Mutating a minibinder against a MarR family regulator

The target is a MarR family transcriptional regulator from Enterococcaceae.

Target sequence: MADEQKDLGYEIRELAILFGRRIKKEACKRKIKKLMGPQAMVLNFIYYNPEKIIYQKDIEKELSIRKSTASQLLDRMEANGYVHRIVSNKDKRLKQIILTKKALEQKQAINEMTKQIEKELMKDLSAEEVDAFLKTVNKIKNNLN

Starting minibinder: DDENLTDEDVKQKFFQYDDAEEQAKFLTRVFKKRNPGASPKQVADFFELAEAIIILYQYAYAR

Predicted complex (target, then binder):
Amino acid sequence: MADEQKDLGYEIRELAILFGRRIKKEACKRKIKKLMGPQAMVLNFIYYNPEKIIYQKDIEKELSIRKSTASQLLDRMEANGYVHRIVSNKDKRLKQIILTKKALEQKQAINEMTKQIEKELMKDLSAEEVDAFLKTVNKIKNNLN
Amino acid sequence: DDENLTDEDVKQKFFQYDDAEEQAKFLTRVFKKRNPGASPKQVADFFELAEAIIILYQYAYAR
Repeated sequence: MADEQKDLGYEIRELAILFGRRIKKEACKRKIKKLMGPQAMVLNFIYYNPEKIIYQKDIEKELSIRKSTASQLLDRMEANGYVHRIVSNKDKRLKQIILTKKALEQKQAINEMTKQIEKELMKDLSAEEVDAFLKTVNKIKNNLN
Repeated sequence: DDENLTDEDVKQKFFQYDDAEEQAKFLTRVFKKRNPGASPKQVADFFELAEAIIILYQYAYAR
């Protein structure tokens, strides 16, 4: 009918659900499901700040979480082999937190999954279609600002 | 959960779960407690959307 409306909000919701399902499926298949949570946030924070000495307080600030929450999260990461806590040469009262080789390997696995999913999102889409989609998304984002 | 949680308490406890599914299950329990009239369908819809949003957030953060 001439007065039928497009429901962009519904379509955005449906895309989010479908996308999340696909990510979950791939993460489970690759046995990296637990790297889609708070431990991955800490991993990425340290990974992308290689020139900074990272202490627990930095994680508390980055994630806006309490000391006890950060401590428990780091305990789980250390138990899983993702971090080491080492006495800091800069301040012997503090332990710096560094990524293990296992954590770096898991980061690579996440990157491989994201590359595959991105390729699948673009299947049968032309460069022109992708460009138009991104322009439309940007206009919508500006309308919601 | 045995207590009335504040939004800040919910945030802190949310970070205690290791993956999006467990985080969504926790948020769904909070939703049910705060919305005792919610139907089973509304609860299921909440879980599905919560899990999807959490997964997408983690996906974007990991890139």

All structures and binding effects described here were predicted by computation rather than measured.

The first step changed binder Lys11 to Gln, Glu51 to Arg, Tyr57 to Lys and Gln58 to Arg. On the target, Lys11 had touched Ser64, Glu51 had paired with Lys24, and both Tyr57 and Gln58 had reached Met41. The set was predicted to be damaging. Positions 57 and 58 lost target Met41, and Arg51 sat near target Arg21 and Lys24, suggesting both poorer packing and charge repulsion.

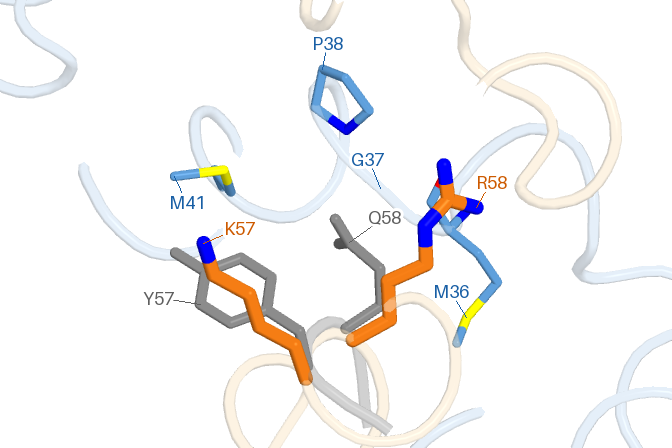
Gln58 to Arg and Tyr57 to Lys, with old side chains gray, new ones orange, and target Met36, Gly37, Pro38 and Met41 blue. Dashes in these pictures mark polar contacts in a single prediction; a bond that most other predictions lack is treated as absent in the text.

Again from the starting design, Asp9 went to Leu, Phe15 to Glu and Arg63 to Gln. Asp9 and Arg63 had bridged to target Arg66 and Glu118, while Phe15 lay against target Pro38, Met41, Leu63 and Ile65. This was a poorer predicted binder. Leu9 and Glu15 held no lasting contacts and the binder shifted, plausibly because a carboxylate cannot replace a ring on that hydrophobic patch.

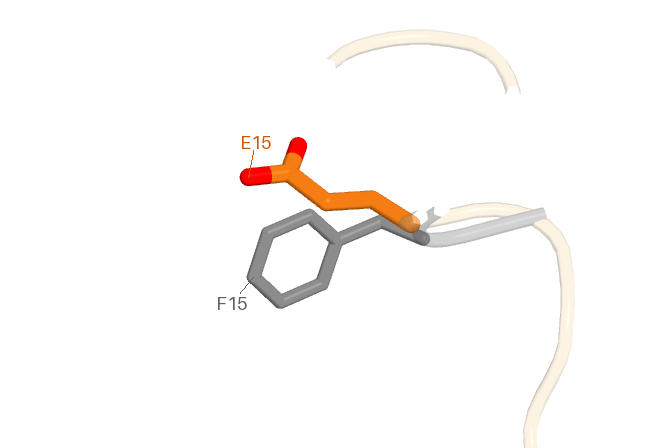
Phe15 to Glu, with the old binder superimposed on the new pose.

Binder Asp19, a loop residue resting against target Lys33, was changed to Glu. The mutation was predicted to be neutral and was not kept. Glu19 reached target Lys34 and formed a salt bridge with Lys33, but binder Glu21 lost its own bridge to that lysine, so the effects may have cancelled.

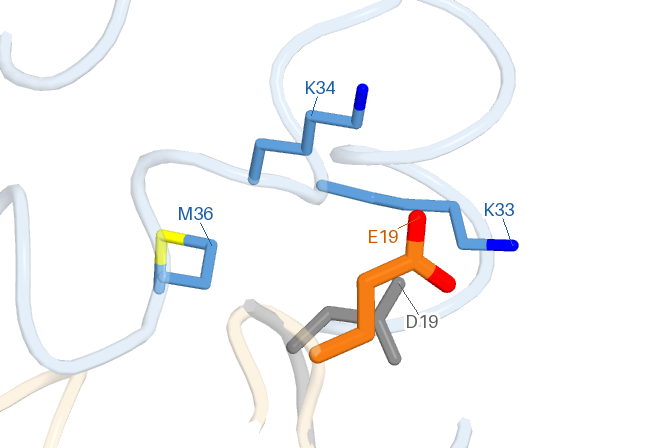
Asp19 to Glu beside target Lys33, Lys34 and Met36.

In the binder's third helix, Tyr57 went to Phe, Gln58 to Tyr and Ala62 to Trp. The first two had shared target Met41, and Ala62 had offered only a backbone hydrogen bond to target Lys107. The result was a predicted gain and became the parent. Trp62 spread across target Ile23, Leu35, Met36, Ile110, Met113 and Thr114 and hydrogen bonded to the Leu35 backbone, while Tyr58 added target Pro38. Burying more nonpolar surface probably helped, although no one mutation could be credited.

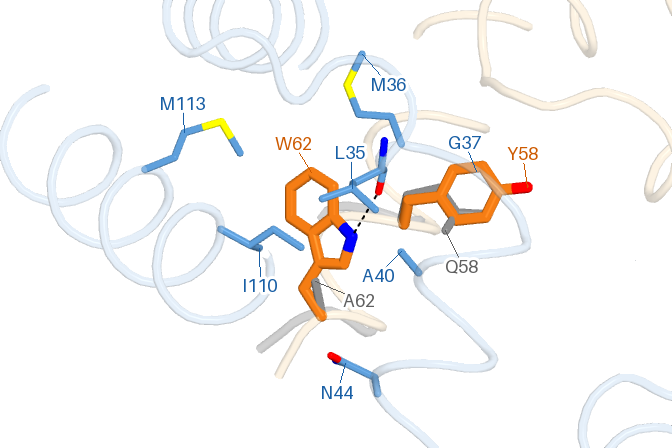
Ala62 to Trp and Gln58 to Tyr among target Leu35, Met36, Gly37, Ile110 and Met113.

Next came Tyr17 to Phe, Asp18 to Pro and Asp19 to Glu in the binder's loop, with Glu48 to Asp. Tyr17 had grazed the target and Asp19 had touched its Lys33, while Asp18 and Glu48 paired with target Arg76 and Arg21. The combination was predicted to be tolerated, leaving the parent in place. Pro18 traded the salt bridge for packing against that arginine, and Asp48 kept its ion pair, which may have limited the cost.

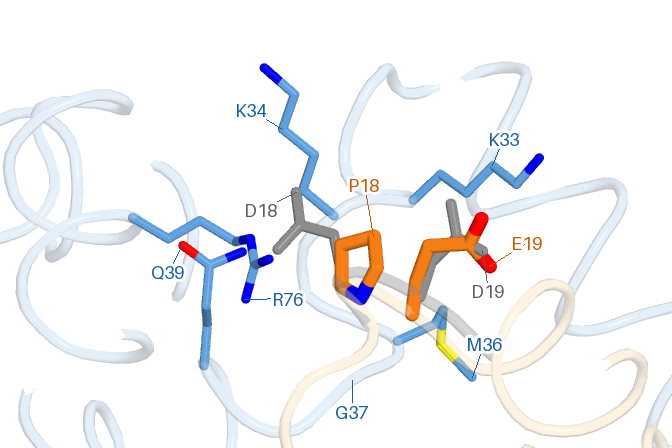
Asp18 to Pro and Asp19 to Glu near target Lys33, Gln39 and Arg76.

Binder Glu8 was then changed to Gln, Asp18 to Ala and Ile55 to Lys. Glu8 had been peripheral, Asp18 had engaged target Gln39 and Arg76, and Ile55 had nestled among target Gly20, Ile23, Lys24 and Met36. A large predicted loss followed. Ala18 gave up the polar contacts, and Lys55 left target Gly20 and Ile23. Since proline had been tolerated at 18, the likelier cause was a positive charge in a hydrophobic site next to target Lys24.

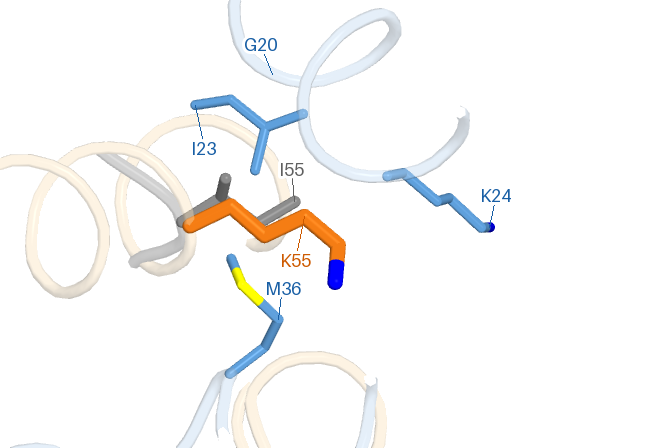
Ile55 to Lys against target Gly20, Ile23, Lys24 and Met36.

Another step combined Glu48 to Gln, Leu56 to Phe and Phe57 to Leu. These binder residues had contacted, respectively, target Ile17 and Arg21, Ala16 and Phe19, and Met41. Together the mutations were predicted to be deleterious. Phe56 kept the same partners, so the salt bridge lost at 48 and the packing lost at 57 seemed the better explanations.

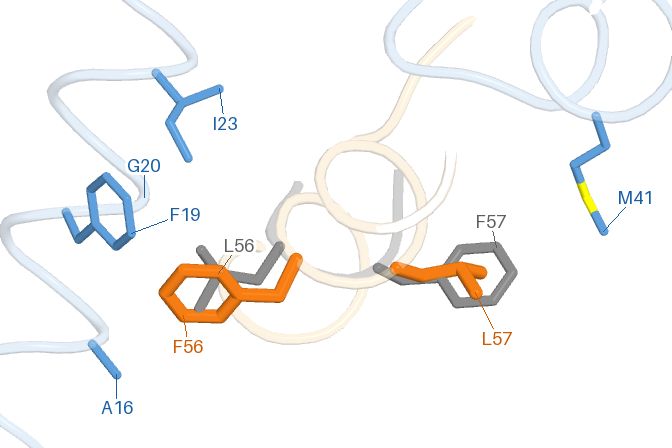
Leu56 to Phe and Phe57 to Leu with target Ala16, Phe19 and Met41.

Binder Ile55, still lying among target Gly20, Ile23, Lys24 and Met36, was changed to Trp alone. This was predicted to be advantageous and was carried forward. The indole retained those neighbours and extended to target Ala27 and Lys33. The site apparently had room for a broad ring that could cover nonpolar residues and lysine stems alike.

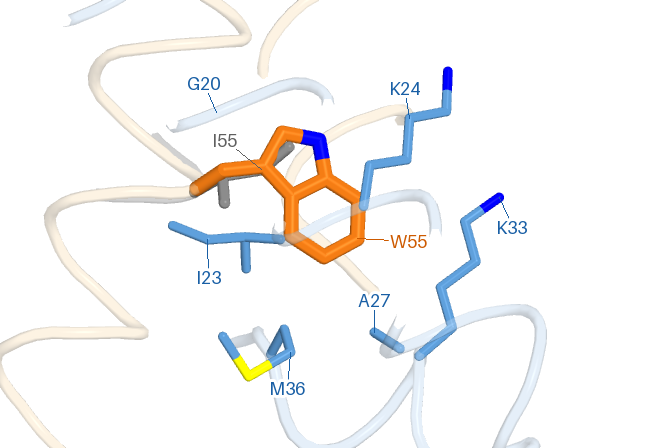
Ile55 to Trp among target Gly20, Ile23, Lys24, Ala27, Lys33 and Met36.

On that parent, Glu48, Tyr58 and Tyr59 each went to Arg. Glu48 had paired with target Arg21, Tyr58 had covered target Met36, Gly37 and Met41, and Tyr59 had lain against target Phe19, Ile23, Thr114 and Ile117. The variant was a poorer predicted binder. Arg59 bridged to target Glu118, but Arg48 disengaged, and the other arginines missed target Met41 and Ile117. The new polar contacts probably could not repay those losses.

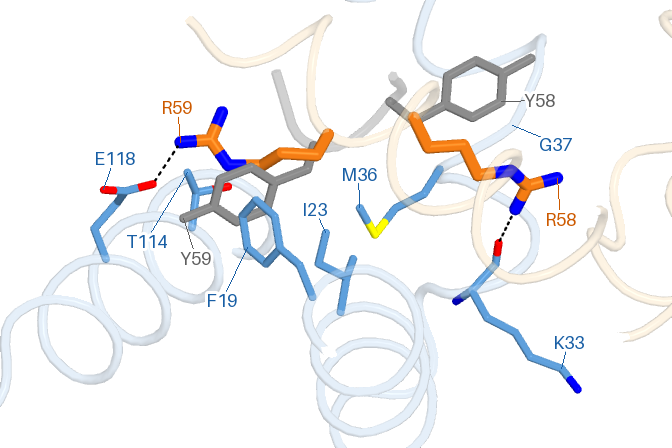
Tyr59 to Arg and Tyr58 to Arg near target Phe19, Lys33, Met36 and Glu118.

In the binder's second helix, Gln23, which touched target Pro38, was mutated to Met. The outcome was a predicted loss. Met23 added target Gly37, while binder Trp55 slipped from target Lys33 and binder Tyr61 lost a backbone hydrogen bond to target Asn44. The local contacts did not explain the result.

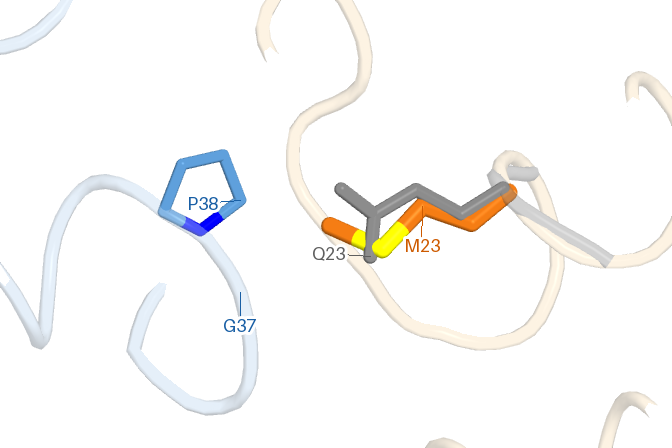
Gln23 to Met beside target Gly37 and Pro38.

The following step took binder Asp18 to Gln, Ala52 to Glu, Phe57 to Tyr and Tyr58 to Gln. Asp18 had paired with target Arg76, Ala52 had touched target Ile17, and both rings had met target Met41. It was predicted to be severely damaging. Glu52 bridged to target Arg21 and both glutamines found the target backbone, but positions 57 and 58 left Met41, and the binder's first helix loosened around target Arg66. Scattered polar bonds seemed a poor exchange for that packing.

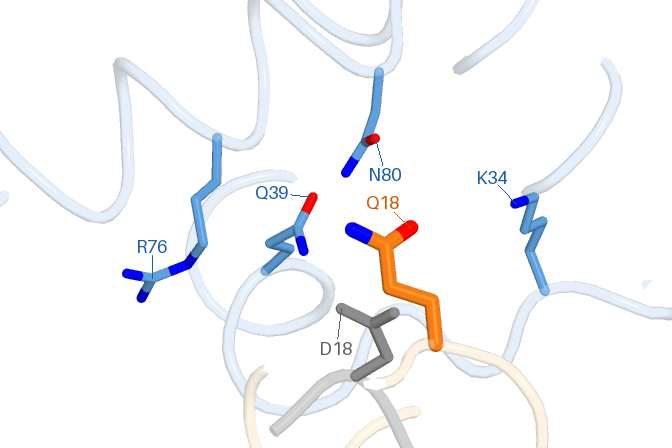
Asp18 to Gln near target Lys34, Gln39, Arg76 and Asn80.

Binder Asp19 went to Gln, Trp55 to Leu and Tyr61 to Phe. The first two had both touched target Lys33, and Tyr61 had sat against target Ala40, Met41 and Asn44. These mutations were predicted to be deleterious. Leu55 fell short of target Ala27 and Lys33, and Phe61 lost some packing and the hydrogen bond to the target Met41 backbone. Shrinking position 55 probably undid the earlier benefit.

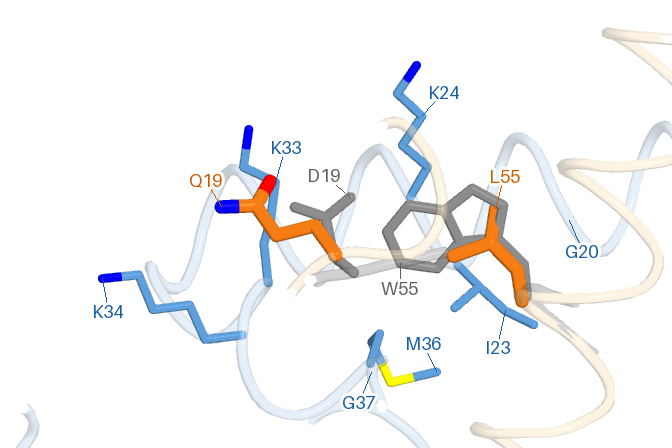
Trp55 to Leu and Asp19 to Gln with target Ile23, Lys24, Lys33, Lys34 and Met36.

Trp55 to Leu recurred with Gln16 to Tyr and Glu51 to Ser. In the parent, Trp55 had spanned target Gly20, Ala27 and Met36, Gln16 had skimmed target Gln72 and Arg76, and Glu51 had paired with target Lys24. A predicted loss resulted. Tyr16 gained packing on target Thr69 and Gln72, but this was apparently outweighed as Leu55 covered less surface and Ser51 lost touch.

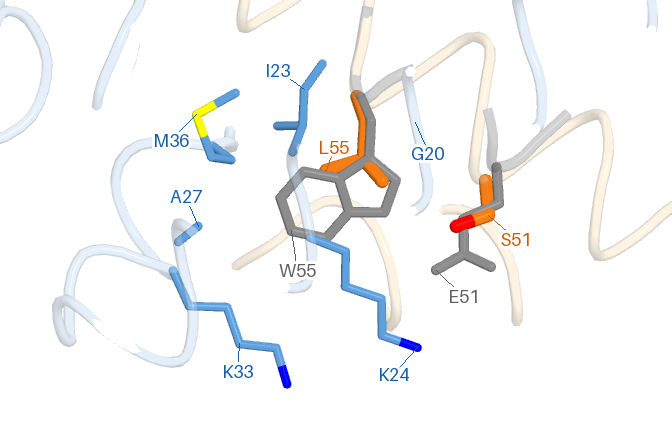
Trp55 to Leu and Glu51 to Ser beside target Ile23, Lys24, Ala27 and Met36.

Then binder Gln12 went to Val, Glu48 to Leu and Arg63 to Phe. Gln12 had hydrogen bonded to target Thr69 and the Arg66 backbone, Glu48 had bridged to target Arg21, and Arg63 had made only glancing contact. The set was predicted to be damaging. The replacements lay against target Arg66, Ile17 and Thr114, respectively, but could not supply the polar bonds, which likely mattered more.

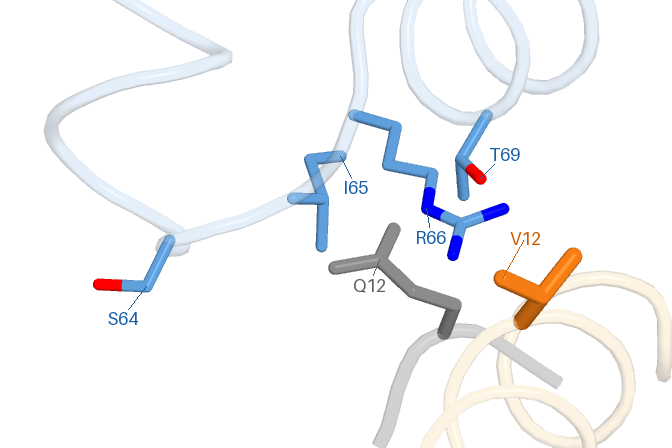
Gln12 to Val near target Ser64, Ile65, Arg66 and Thr69.

Binder Asn4, in a loop with no persistent target contact, was changed to Gly. The predicted effect was neutral, and the parent stayed. Glycine made no lasting contact either, as expected away from the interface.

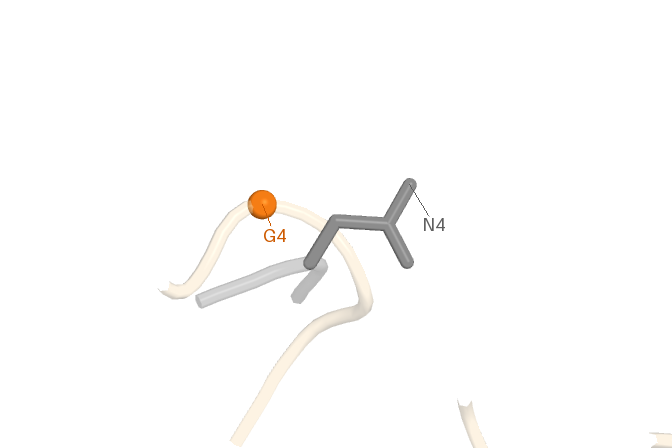
Asn4 to Gly in the binder.

A further step changed binder Asp2 to Glu, Glu8 to Asp, Phe15 to Met and Tyr61 to Val. Asp2 had been clear of the target and Glu8 at its edge. Phe15 had occupied the patch around target Pro38, and Tyr61 had touched target Ala40, Met41 and Asn44. The combination was predicted to be beneficial and became the parent. Asp8 formed a salt bridge with target Arg66, while Met15 and Val61 left target Met41 but kept their other packing partners. The new ion pair was a plausible contributor, though it was never isolated.

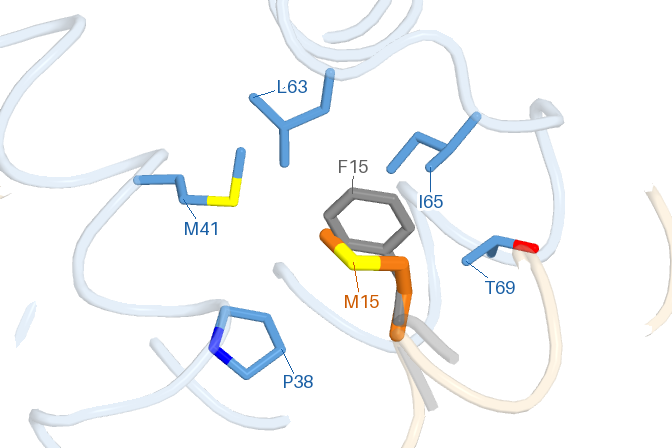
Phe15 to Met among target Pro38, Met41, Leu63, Ile65 and Thr69.

From there, Met15 went to Val, Leu56 to Trp and Tyr59 to Trp. Met15 had touched target Pro38, Leu63 and Ile65, and the other two had shared target Phe19 and Ile23. This gave a poorer predicted binder. Val15 lost target Leu63, Trp56 held only target Phe19, and Trp59 lost target Ile117. Valine was perhaps too short, and the indoles too bulky to settle together.

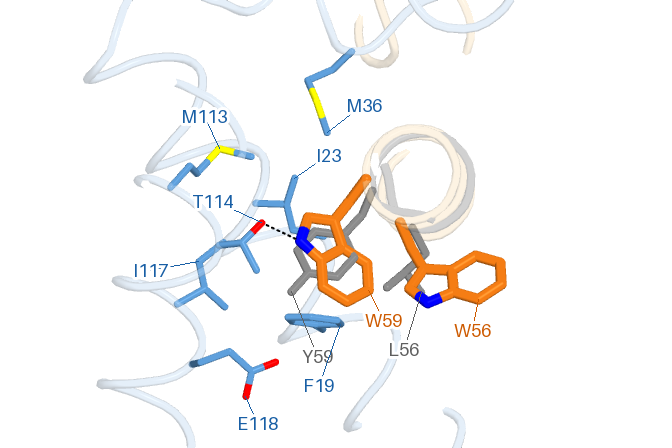
Tyr59 to Trp and Leu56 to Trp against target Phe19, Ile23, Thr114 and Ile117.

Binder Tyr17 to Phe was combined with Asp18 to Leu, Asp45 to Asn and Phe57 to Leu. Tyr17 and Asp45 had only brushed the target, whereas Asp18 had paired with its Arg76 and Phe57 had met its Met41. The step was predicted to be deleterious. Leu18 moved to target Lys34 and Leu57 disengaged. Lost packing at 57 was a reasonable suspect, as with the earlier leucine there.

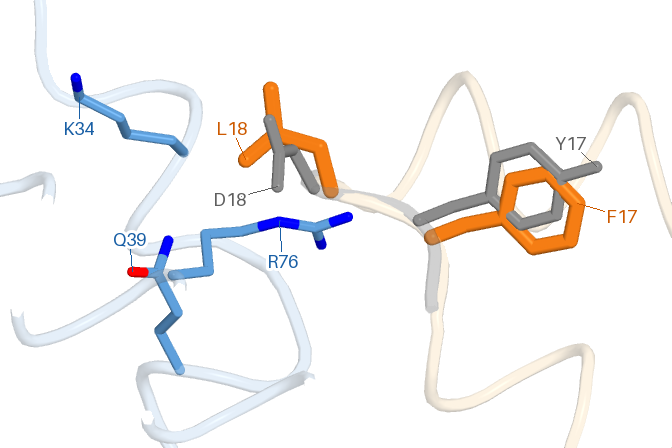
Asp18 to Leu and Tyr17 to Phe near target Lys34, Gln39 and Arg76.

Binder Tyr58, lying across target Met36, Gly37, Pro38 and Met41, was mutated to Val. The predicted loss was large. Valine reached only target Met36, and binder Ala20 lost its backbone hydrogen bond to that residue. A short, branched side chain probably could not replace a flat ring over this glycine and proline surface.

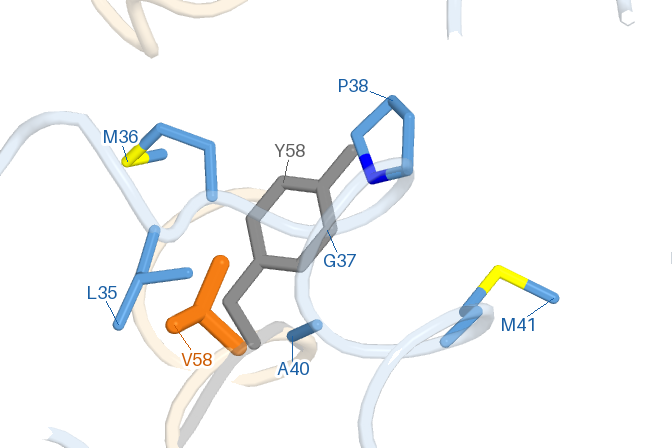
Tyr58 to Val beside target Met36, Gly37, Pro38 and Met41.

The best design overall, a far better predicted binder than the start and with a confidently modelled interface, carried Asp2 to Glu, Glu8 to Asp, Phe15 to Met, Ile55 to Trp, Tyr57 to Phe, Gln58 to Tyr, Tyr61 to Val and Ala62 to Trp.

Final sequence: DEENLTDDDVKQKFMQYDDAEEQAKFLTRVFKKRNPGASPKQVADFFELAEAIIWLFYYAVWR

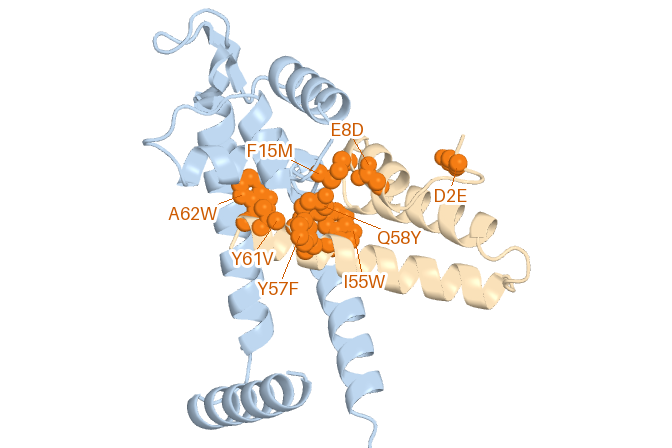
The final complex, with the target pale blue, the binder pale orange and side chains that differ from the start as orange spheres.

For this target, the predictions favored an aromatic face on the binder's third helix, gathered around target Met36. Single mutations supported Trp55 and Tyr58 most directly. Trp62, which ended up among target Leu35, Met36, Ala40, Leu43 and Ile110, had support only in combination, as did Phe57 on target Met41 and Leu56 and Tyr59 on target Phe19. On the first helix, the favored designs had Met or Phe at 15 and a hydrogen bonding Gln at 12.

Around that core, the predictions favored acids facing the target's basic residues: binder positions 8 and 9 toward Arg66, 48 toward Arg21, and 21 and 51 toward Lys24. Mostly through combined mutations, they argued against positive charge at 48 or 51, charged side chains at packing positions 15, 55 and 57 to 59, paired tryptophans at 56 and 59, and smaller replacements for the rings at 55, 57 and 58.